# Nanobody recognition of a carrier domain

The target, a carrier domain-containing protein from Gammaproteobacteria, posed a mixed chemical problem. Its helices presented aliphatic and methionine side chains close to many carboxylates, so a binder had to cover a greasy surface without stranding the charges around it.

Target sequence: MCFKAGNDELDTVKNLMLMALRAAIAQALDVEMDELEPEQRLVEDLAMDADKRAELVELIADTFDGLTLDLDALETIGQIYEAVVLEEFRDLEAQAAATGELAA

Starting nanobody (VHH): QVQLVESGGGLVQAGGSLRLSCAASGYTDGHKIEGWFRQAPGKEREGVAAMIIGTGVPLYADSVKGRFTISRDKGKNTVYLQMDSLKPEDTATYYCAALRFRGGIGSALQWGQGTQVTVSS

Co-folded model of the target and the binder:
């Protein structure tokens, strides 16, 4: 798996956050990060059970400052990515807008 | 403000080893990811290895997996990069980086000044 600094600081933060999220998912579901694909279903394809679900919730909260997702409402890896990115980047967009950094 | 100071770079022959250190001065409260990026002349800065602080999970670029090991000494606020089986392609300036979320606008990602690693063939 490859990660890079991105085209600017915001892209670098996004890339690092997504890699951290992939690592949390891989650890909780006992798979390799390189095996994760966005279309994979948590239960049907990756065999998430109650114990794995609990671990994933905990790892996401530890990684993202207490962020809590309703994994029962999410079916796929890609939906987790979207939910986490949306929540985490809302704060960054609000902070950057206050300083004009995203006012393009 | 936190300062990140890299050390341990130098000149080494291919197949050799180096250990980089990144010491954080000041308070590191709120760091979520600490790690290493590198930049070779004429190339973009790329990620090498990082540690997710909350879980202790290491991340590696594919090009260094199995050869580099990231570790952290929680008592010293220091992250290390052990680089084994070095190749000329690893020649670059290595930058320590720390990701802080909500540490204030403009402080989401902080960089050290860099340390040169040169691997001769």
């Amino acid at each position: 798996m490859c990660f890079k600094a991105g085209n600017d600081e915001l892209d670098t933060v996004k890339n690092l956050m997504l890699m951290a999220l992939r690592a949390a998912i891989a650890q909780a579901l006992d798979v390799e990060m390189d095996e994760l694909e966005p279309e994979q279903r948590l239960v049907e394809d990756l065999a998430m059970d109650a114990d794995k679900r609990a671990e994933l919730v905990e790892l996401i909260a530890d990684t993202f400052d207490g962020l809590t997702l309703d994994l029962d409402a999410l079916e796929t890896i890609g939906q987790i990515y979207e939910a986490v990115v949306l929540e985490e980047f809302r704060d960054l967009e609000a902070q950057a807008a206050a300083t004009g950094e995203l006012a393009a | 403000q936190v300062q990140l100071v890299e050390s341990g770079g130098g000149l080494v022959q291919a197949g050799g080893s180096l250990r980089l250190s990144c010491a954080a001065s000041g308070y590191t409260d709120g760091h979520k990811i600490e790690g290493w990026f590198r930049q070779a002349p004429g190339k973009e800065r790329e990620g090498v290895a990082a540690m997710i602080i909350g879980t202790g999970v290491p991340l590696y670029a594919d090009s260094v997996k199995g050869r580099f090991t990231i570790s952290r000494d929680k008592g010293k606020n220091t992250v290390y990069l052990q680089m084994d089986s070095l190749k000329p392609e690893d020649t670059a300036t290595y930058y320590c980086a720390a990701l802080r979320f909500r540490g204030g606008i403009g402080s989401a990602l902080q960089w050290g000044q860099g340390t040169q690693v040169t691997v001769s063939s």

All structures and binding outcomes here were computed predictions, not laboratory measurements. Residues were numbered sequentially along each chain, without an antibody numbering scheme. Each round mutated the incumbent, the best design up to that point, and was judged against it.

## The binding loops on the helical face

Round 1 introduced L99I in CDR3 and left predicted binding essentially unchanged. The leucine had rested against target V13 and L16, whereas isoleucine reached only L16. Moving the branch point seemed tolerable at this hydrophobic patch, but the incumbent was retained.

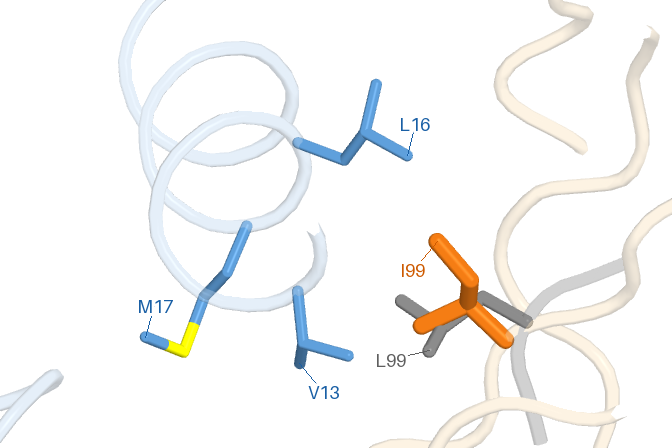
L99I beside target V13, L16 and M17, with the old side chain in gray, the new one in orange and target residues in blue. Each close-up shows one of several predicted models, with close polar atoms joined by dashes; the discussion ignores those that don't recur across predictions.

In round 2, the CDR3 mutations G103R and S107P together improved predicted binding. Neither original residue had held a persistent contact. The arginine lay against target L67 and formed a salt bridge with E87, while the proline settled on target V13, E88 and F89. Binder G104 also gained a backbone hydrogen bond with target E87. Charge pairing and a stiffer loop were both plausible causes, and the pair was carried forward.

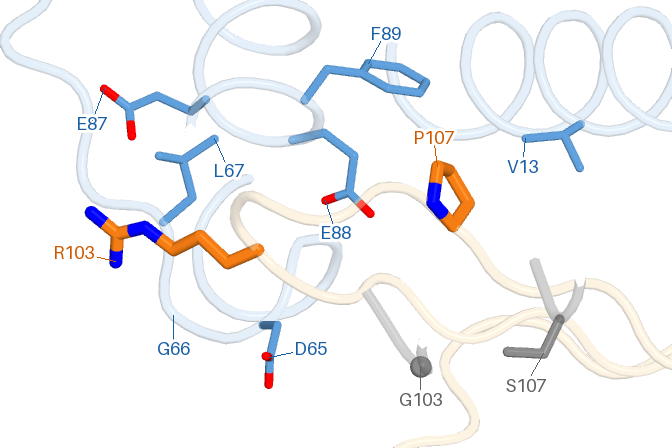
G103R and S107P, with the old binder overlaid on the new pose, among target V13, D65, G66, L67 and E87 to F89.

G54V, in CDR2, was predicted to boost binding greatly in round 3. Glycine had only grazed target D62, but valine packed against both D62 and T63, and binder T55 now reached target A23. The added carbon probably filled vacant space at the helix end. This design became the incumbent.

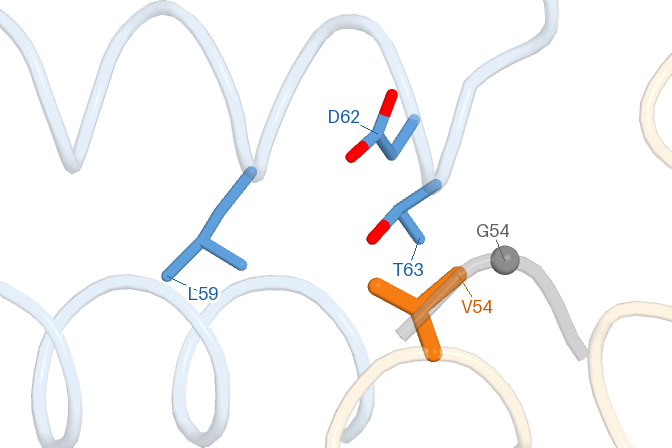
G54V near target L59, D62 and T63.

Round 4 tested I33T in CDR1, which reduced predicted binding. Isoleucine had touched target L16, while threonine found no stable partner, and several CDR3 contacts with target E88 disappeared. A hydroxyl group was presumably ill suited to this nonpolar surface, and the mutation was dropped.

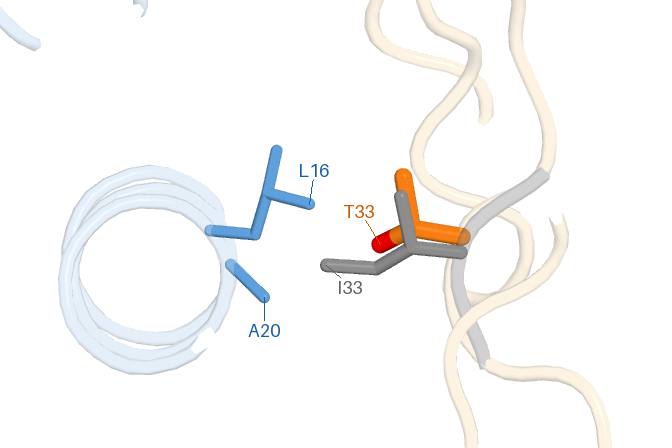
I33T beside target L16 and A20.

## The CDR3 backbone and its flanks

Predicted binding fell sharply in round 5 with G104A and L109R. Binder G104 had formed main-chain hydrogen bonds with target E87, E88, D91 and L92; alanine lost these and leaned on F89 instead. At binder position 109, leucine had contacted target E9 and V13, whereas arginine kept E9, left V13 and hydrogen-bonded to T12. Either substitution could have been responsible, and neither was kept.

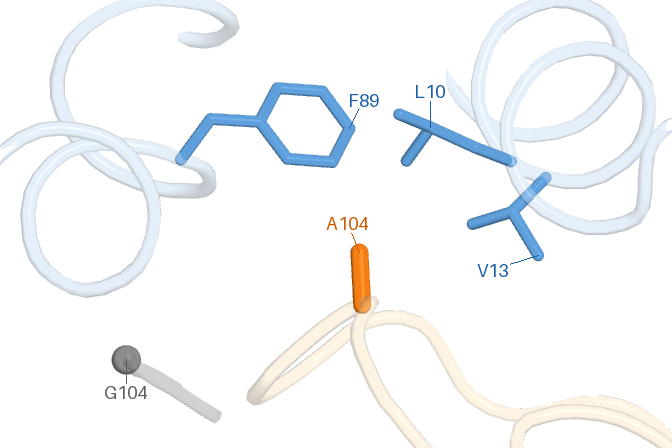
G104A, with the old binder overlaid on the new pose, near target L10, V13 and F89.

Round 6 combined G104S with L109I, and predicted binding was again greatly reduced. Serine lost the glycine's backbone bonds without gaining any lasting contact, while isoleucine preserved the packing on target E9 and V13 and added T12. Suspicion therefore fell on position 104 of the discarded variant.

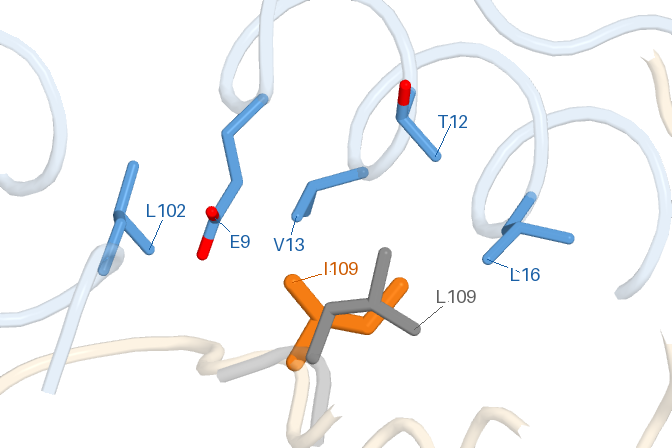
L109I among target E9, T12, V13, L16 and L102.

R103D, in round 7, was predicted to diminish binding severely and was rejected. Arginine had hydrogen-bonded to the backbone of target G66 and lain on L67. Aspartate instead put a negative charge near target D65, and binder G104 lost its bonds to target E87 and E88. Repulsion probably dislodged this part of the loop.

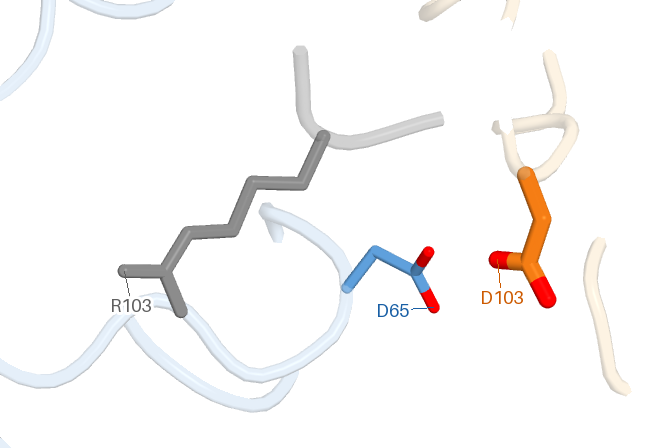
R103D, with the old binder overlaid on the new pose, near target D65.

Round 8 made L109I alone, with predicted binding about the same and the incumbent unchanged. Both isomers contacted target E9 and V13. This pointed to G104S as the cause of the loss in round 6, perhaps because only glycine allowed the close approach or backbone angles needed there.

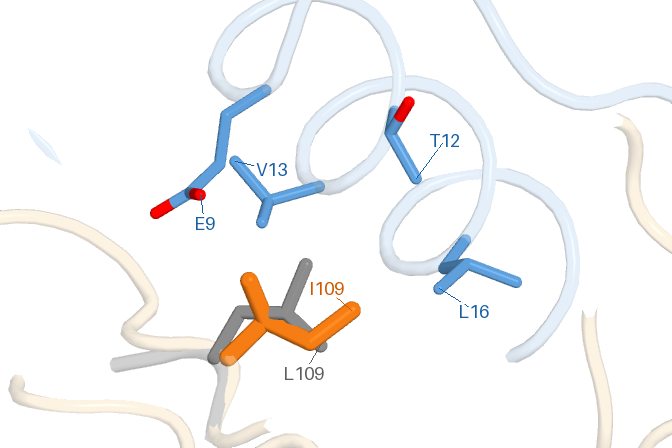
L109I beside target E9, T12, V13 and L16.

## Where the hydrophobic patch meets the acidic rim

Pairing I33V with F101L improved predicted binding in round 9. Valine only brushed target L16 and A20, where isoleucine had packed on L16. In CDR3, phenylalanine had spanned target M17, T63, F64 and E88, and leucine kept just M17 and F64. Meanwhile, binder R103 gained a salt bridge with target E88 and moved its hydrogen bond from the backbone of G66 to that of F64. Smaller side chains may have let the loop seat better, though the credit could not be divided. Both entered the incumbent.

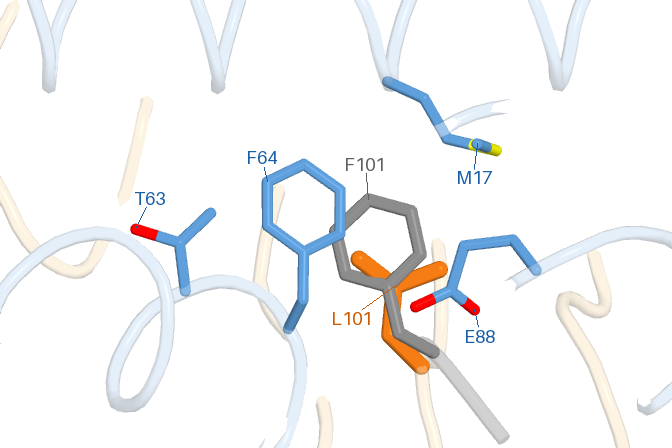
F101L among target M17, T63, F64 and E88.

In round 10, R103M with I105T reduced predicted binding. The arginine had engaged target F64 through L67 and formed salt bridges with E88 and D91, none of which methionine maintained. Threonine merely skimmed target D91, L92 and Q95, where isoleucine had rested on Q95. Losing the cation was a likely, though unisolated, cause, and the pair was set aside.

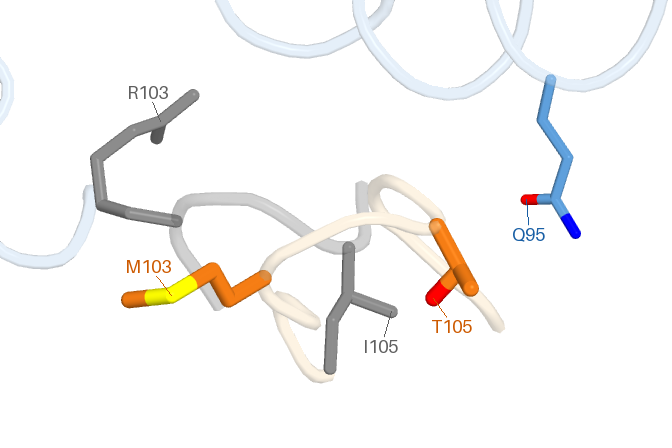
R103M and I105T, with the old binder overlaid on the new pose, and target Q95.

V54T and R103Y, in round 11, were also predicted to diminish binding and were not adopted. Threonine preserved the valine's packing and added a hydrogen bond to target T63. Tyrosine still lay on target G66 and L67 and hydrogen-bonded to E87, but could not reproduce the salt bridges. The result fitted a preference for positive charge at binder position 103, although a cost from V54T remained possible.

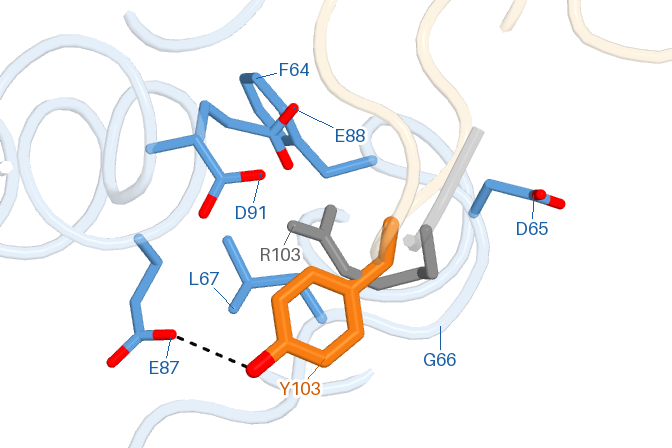
R103Y beside target F64 to L67, E87, E88 and D91.

Round 12 introduced L99F, and predicted binding dropped steeply. Phenylalanine touched the same target residues as leucine, V13, L16 and M17, so the contacts did not explain the loss. The ring may have been too bulky for a site that had accepted isoleucine. Leucine stayed.

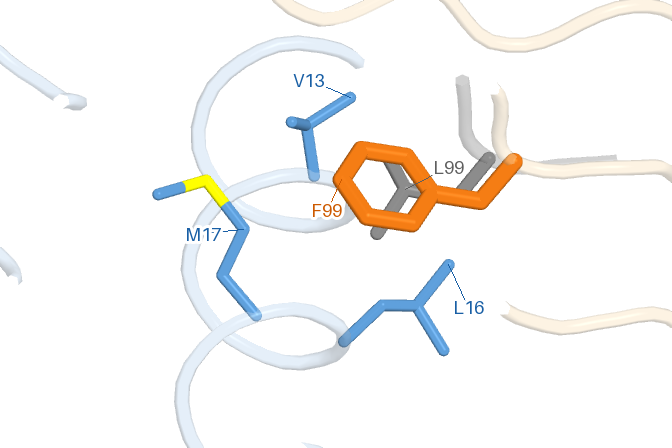
L99F against target V13, L16 and M17.

With I105L in round 13, predicted binding was improved. Isoleucine had packed on target Q95; leucine moved to D91 and made a main-chain hydrogen bond with E88. Binder L101 gained target D65 and E88, although binder R103 gave up its contacts with target F64 and L67. Removing the β-branch may have eased backbone pairing, and the mutation was carried forward.

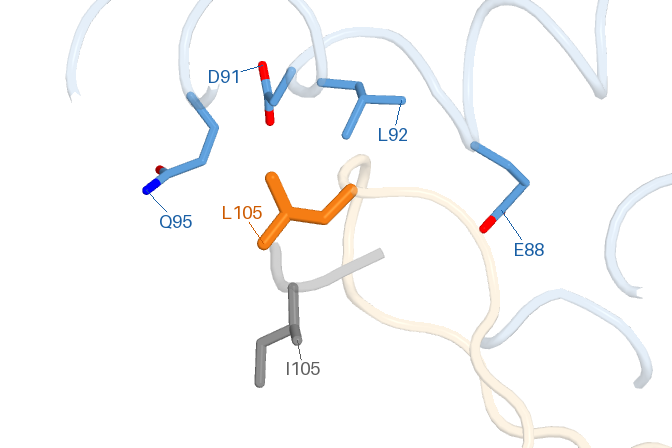
I105L, with the old binder overlaid on the new pose, near target E88, D91, L92 and Q95.

Round 14 joined L99I to the reversion L101F and reduced predicted binding. Isoleucine kept the contacts with target V13 and L16. Phenylalanine retained target F64 and E88 and exchanged D65 for M17, A20 and T63. However, binder K32 lost its salt bridge with target D65, and binder G104 its bond to target R90. The earlier neutrality of L99I made the ring the likelier cause, and the incumbent stood.

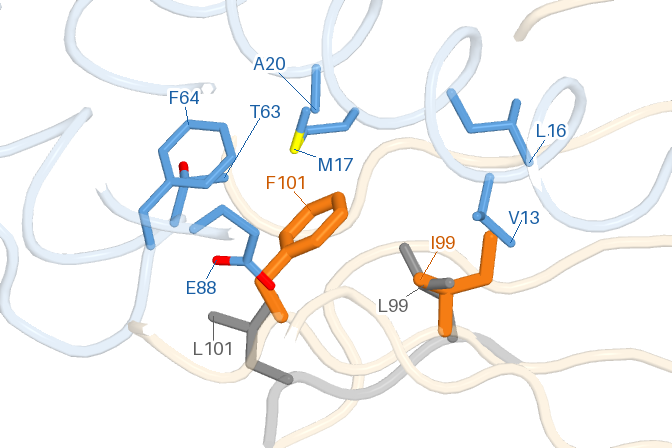
L99I and L101F among target V13, L16, M17, A20, T63, F64 and E88.

R100Q with L101F was likewise predicted to diminish binding in round 15, and was discarded. Neither residue at binder position 100 engaged the target consistently. Phenylalanine again reached target M17 and T63, while the same bonds from binder K32 and G104 vanished. Broader packing apparently came at the expense of nearby polar interactions.

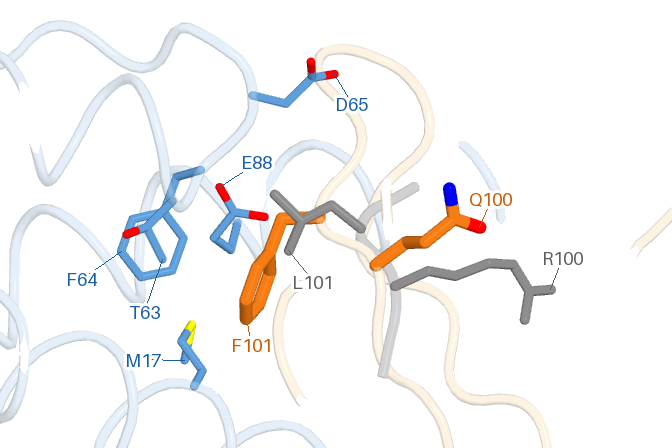
R100Q and L101F with target M17, T63, F64, D65 and E88.

## The edges of the interface

In round 16, A108L in CDR3 reduced predicted binding. Alanine had barely reached target V13, and leucine made no steady contact. Binder K32 and L101 both lost target D65, which suggested an indirect shift of the loops. The mutation was not retained.

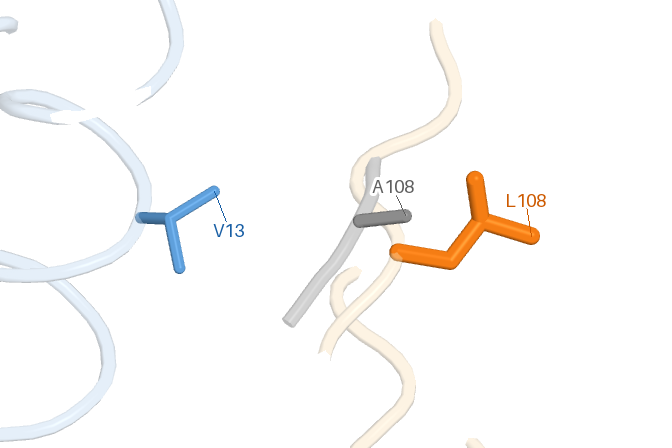
A108L near target V13.

Round 17 combined A108L with H31I in CDR1, and predicted binding was roughly unchanged. Neither new side chain held the target, nor had the histidine, and the same D65 contacts were lost. The contacts did not show why this pair fared differently from A108L alone. The incumbent remained.

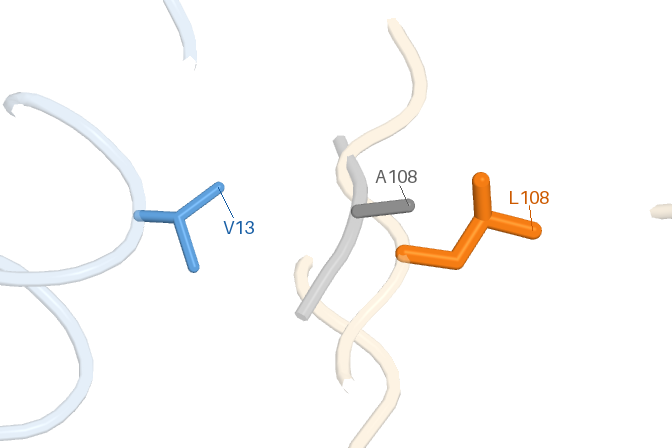
A108L, from the double mutant, near target V13.

## The interface as a whole

The best design, from round 13, carried I33V, G54V, F101L, G103R, I105L and S107P. Its predicted binding was greatly improved over the start, and its interface was modelled with confidence.

Final nanobody: QVQLVESGGGLVQAGGSLRLSCAASGYTDGHKVEGWFRQAPGKEREGVAAMIIVTGVPLYADSVKGRFTISRDKGKNTVYLQMDSLKPEDTATYYCAALRLRRGLGPALQWGQGTQVTVSS

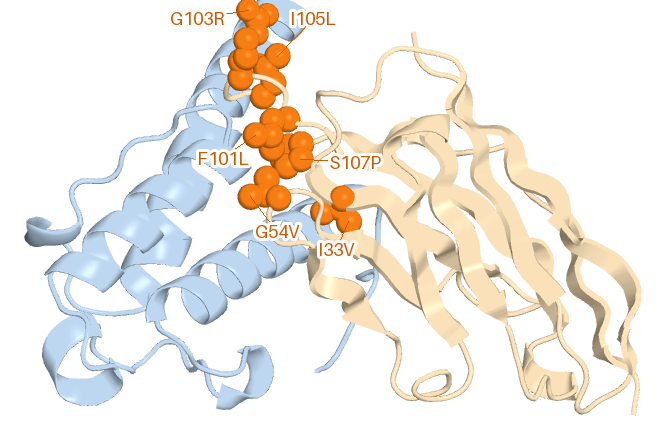
The final complex, with the target in pale blue, the binder in pale orange and side chains differing from the start as orange spheres.

The predictions favored moderately sized nonpolar side chains over the target's helical face. On the binder, these were leucine at 99 and leucine or isoleucine at 109 near target V13 and L16, and valine at 54 against target D62 and T63. Proline at 107, leucine at 101 and valine at 33 belonged to the favored set, though each arrived with another mutation. Binder I52 and L59, never varied, covered target M19.

Along the acidic rim, the predictions favored arginine at binder position 103 and a loop that paired its backbone with target E88 and R90 to L92, with glycine at 104 and leucine at 105. They disfavored negative charge at 103, a side chain at 104, threonine at 33 and aromatic bulk at 99 and probably 101. Enlarging 108 brought no predicted benefit.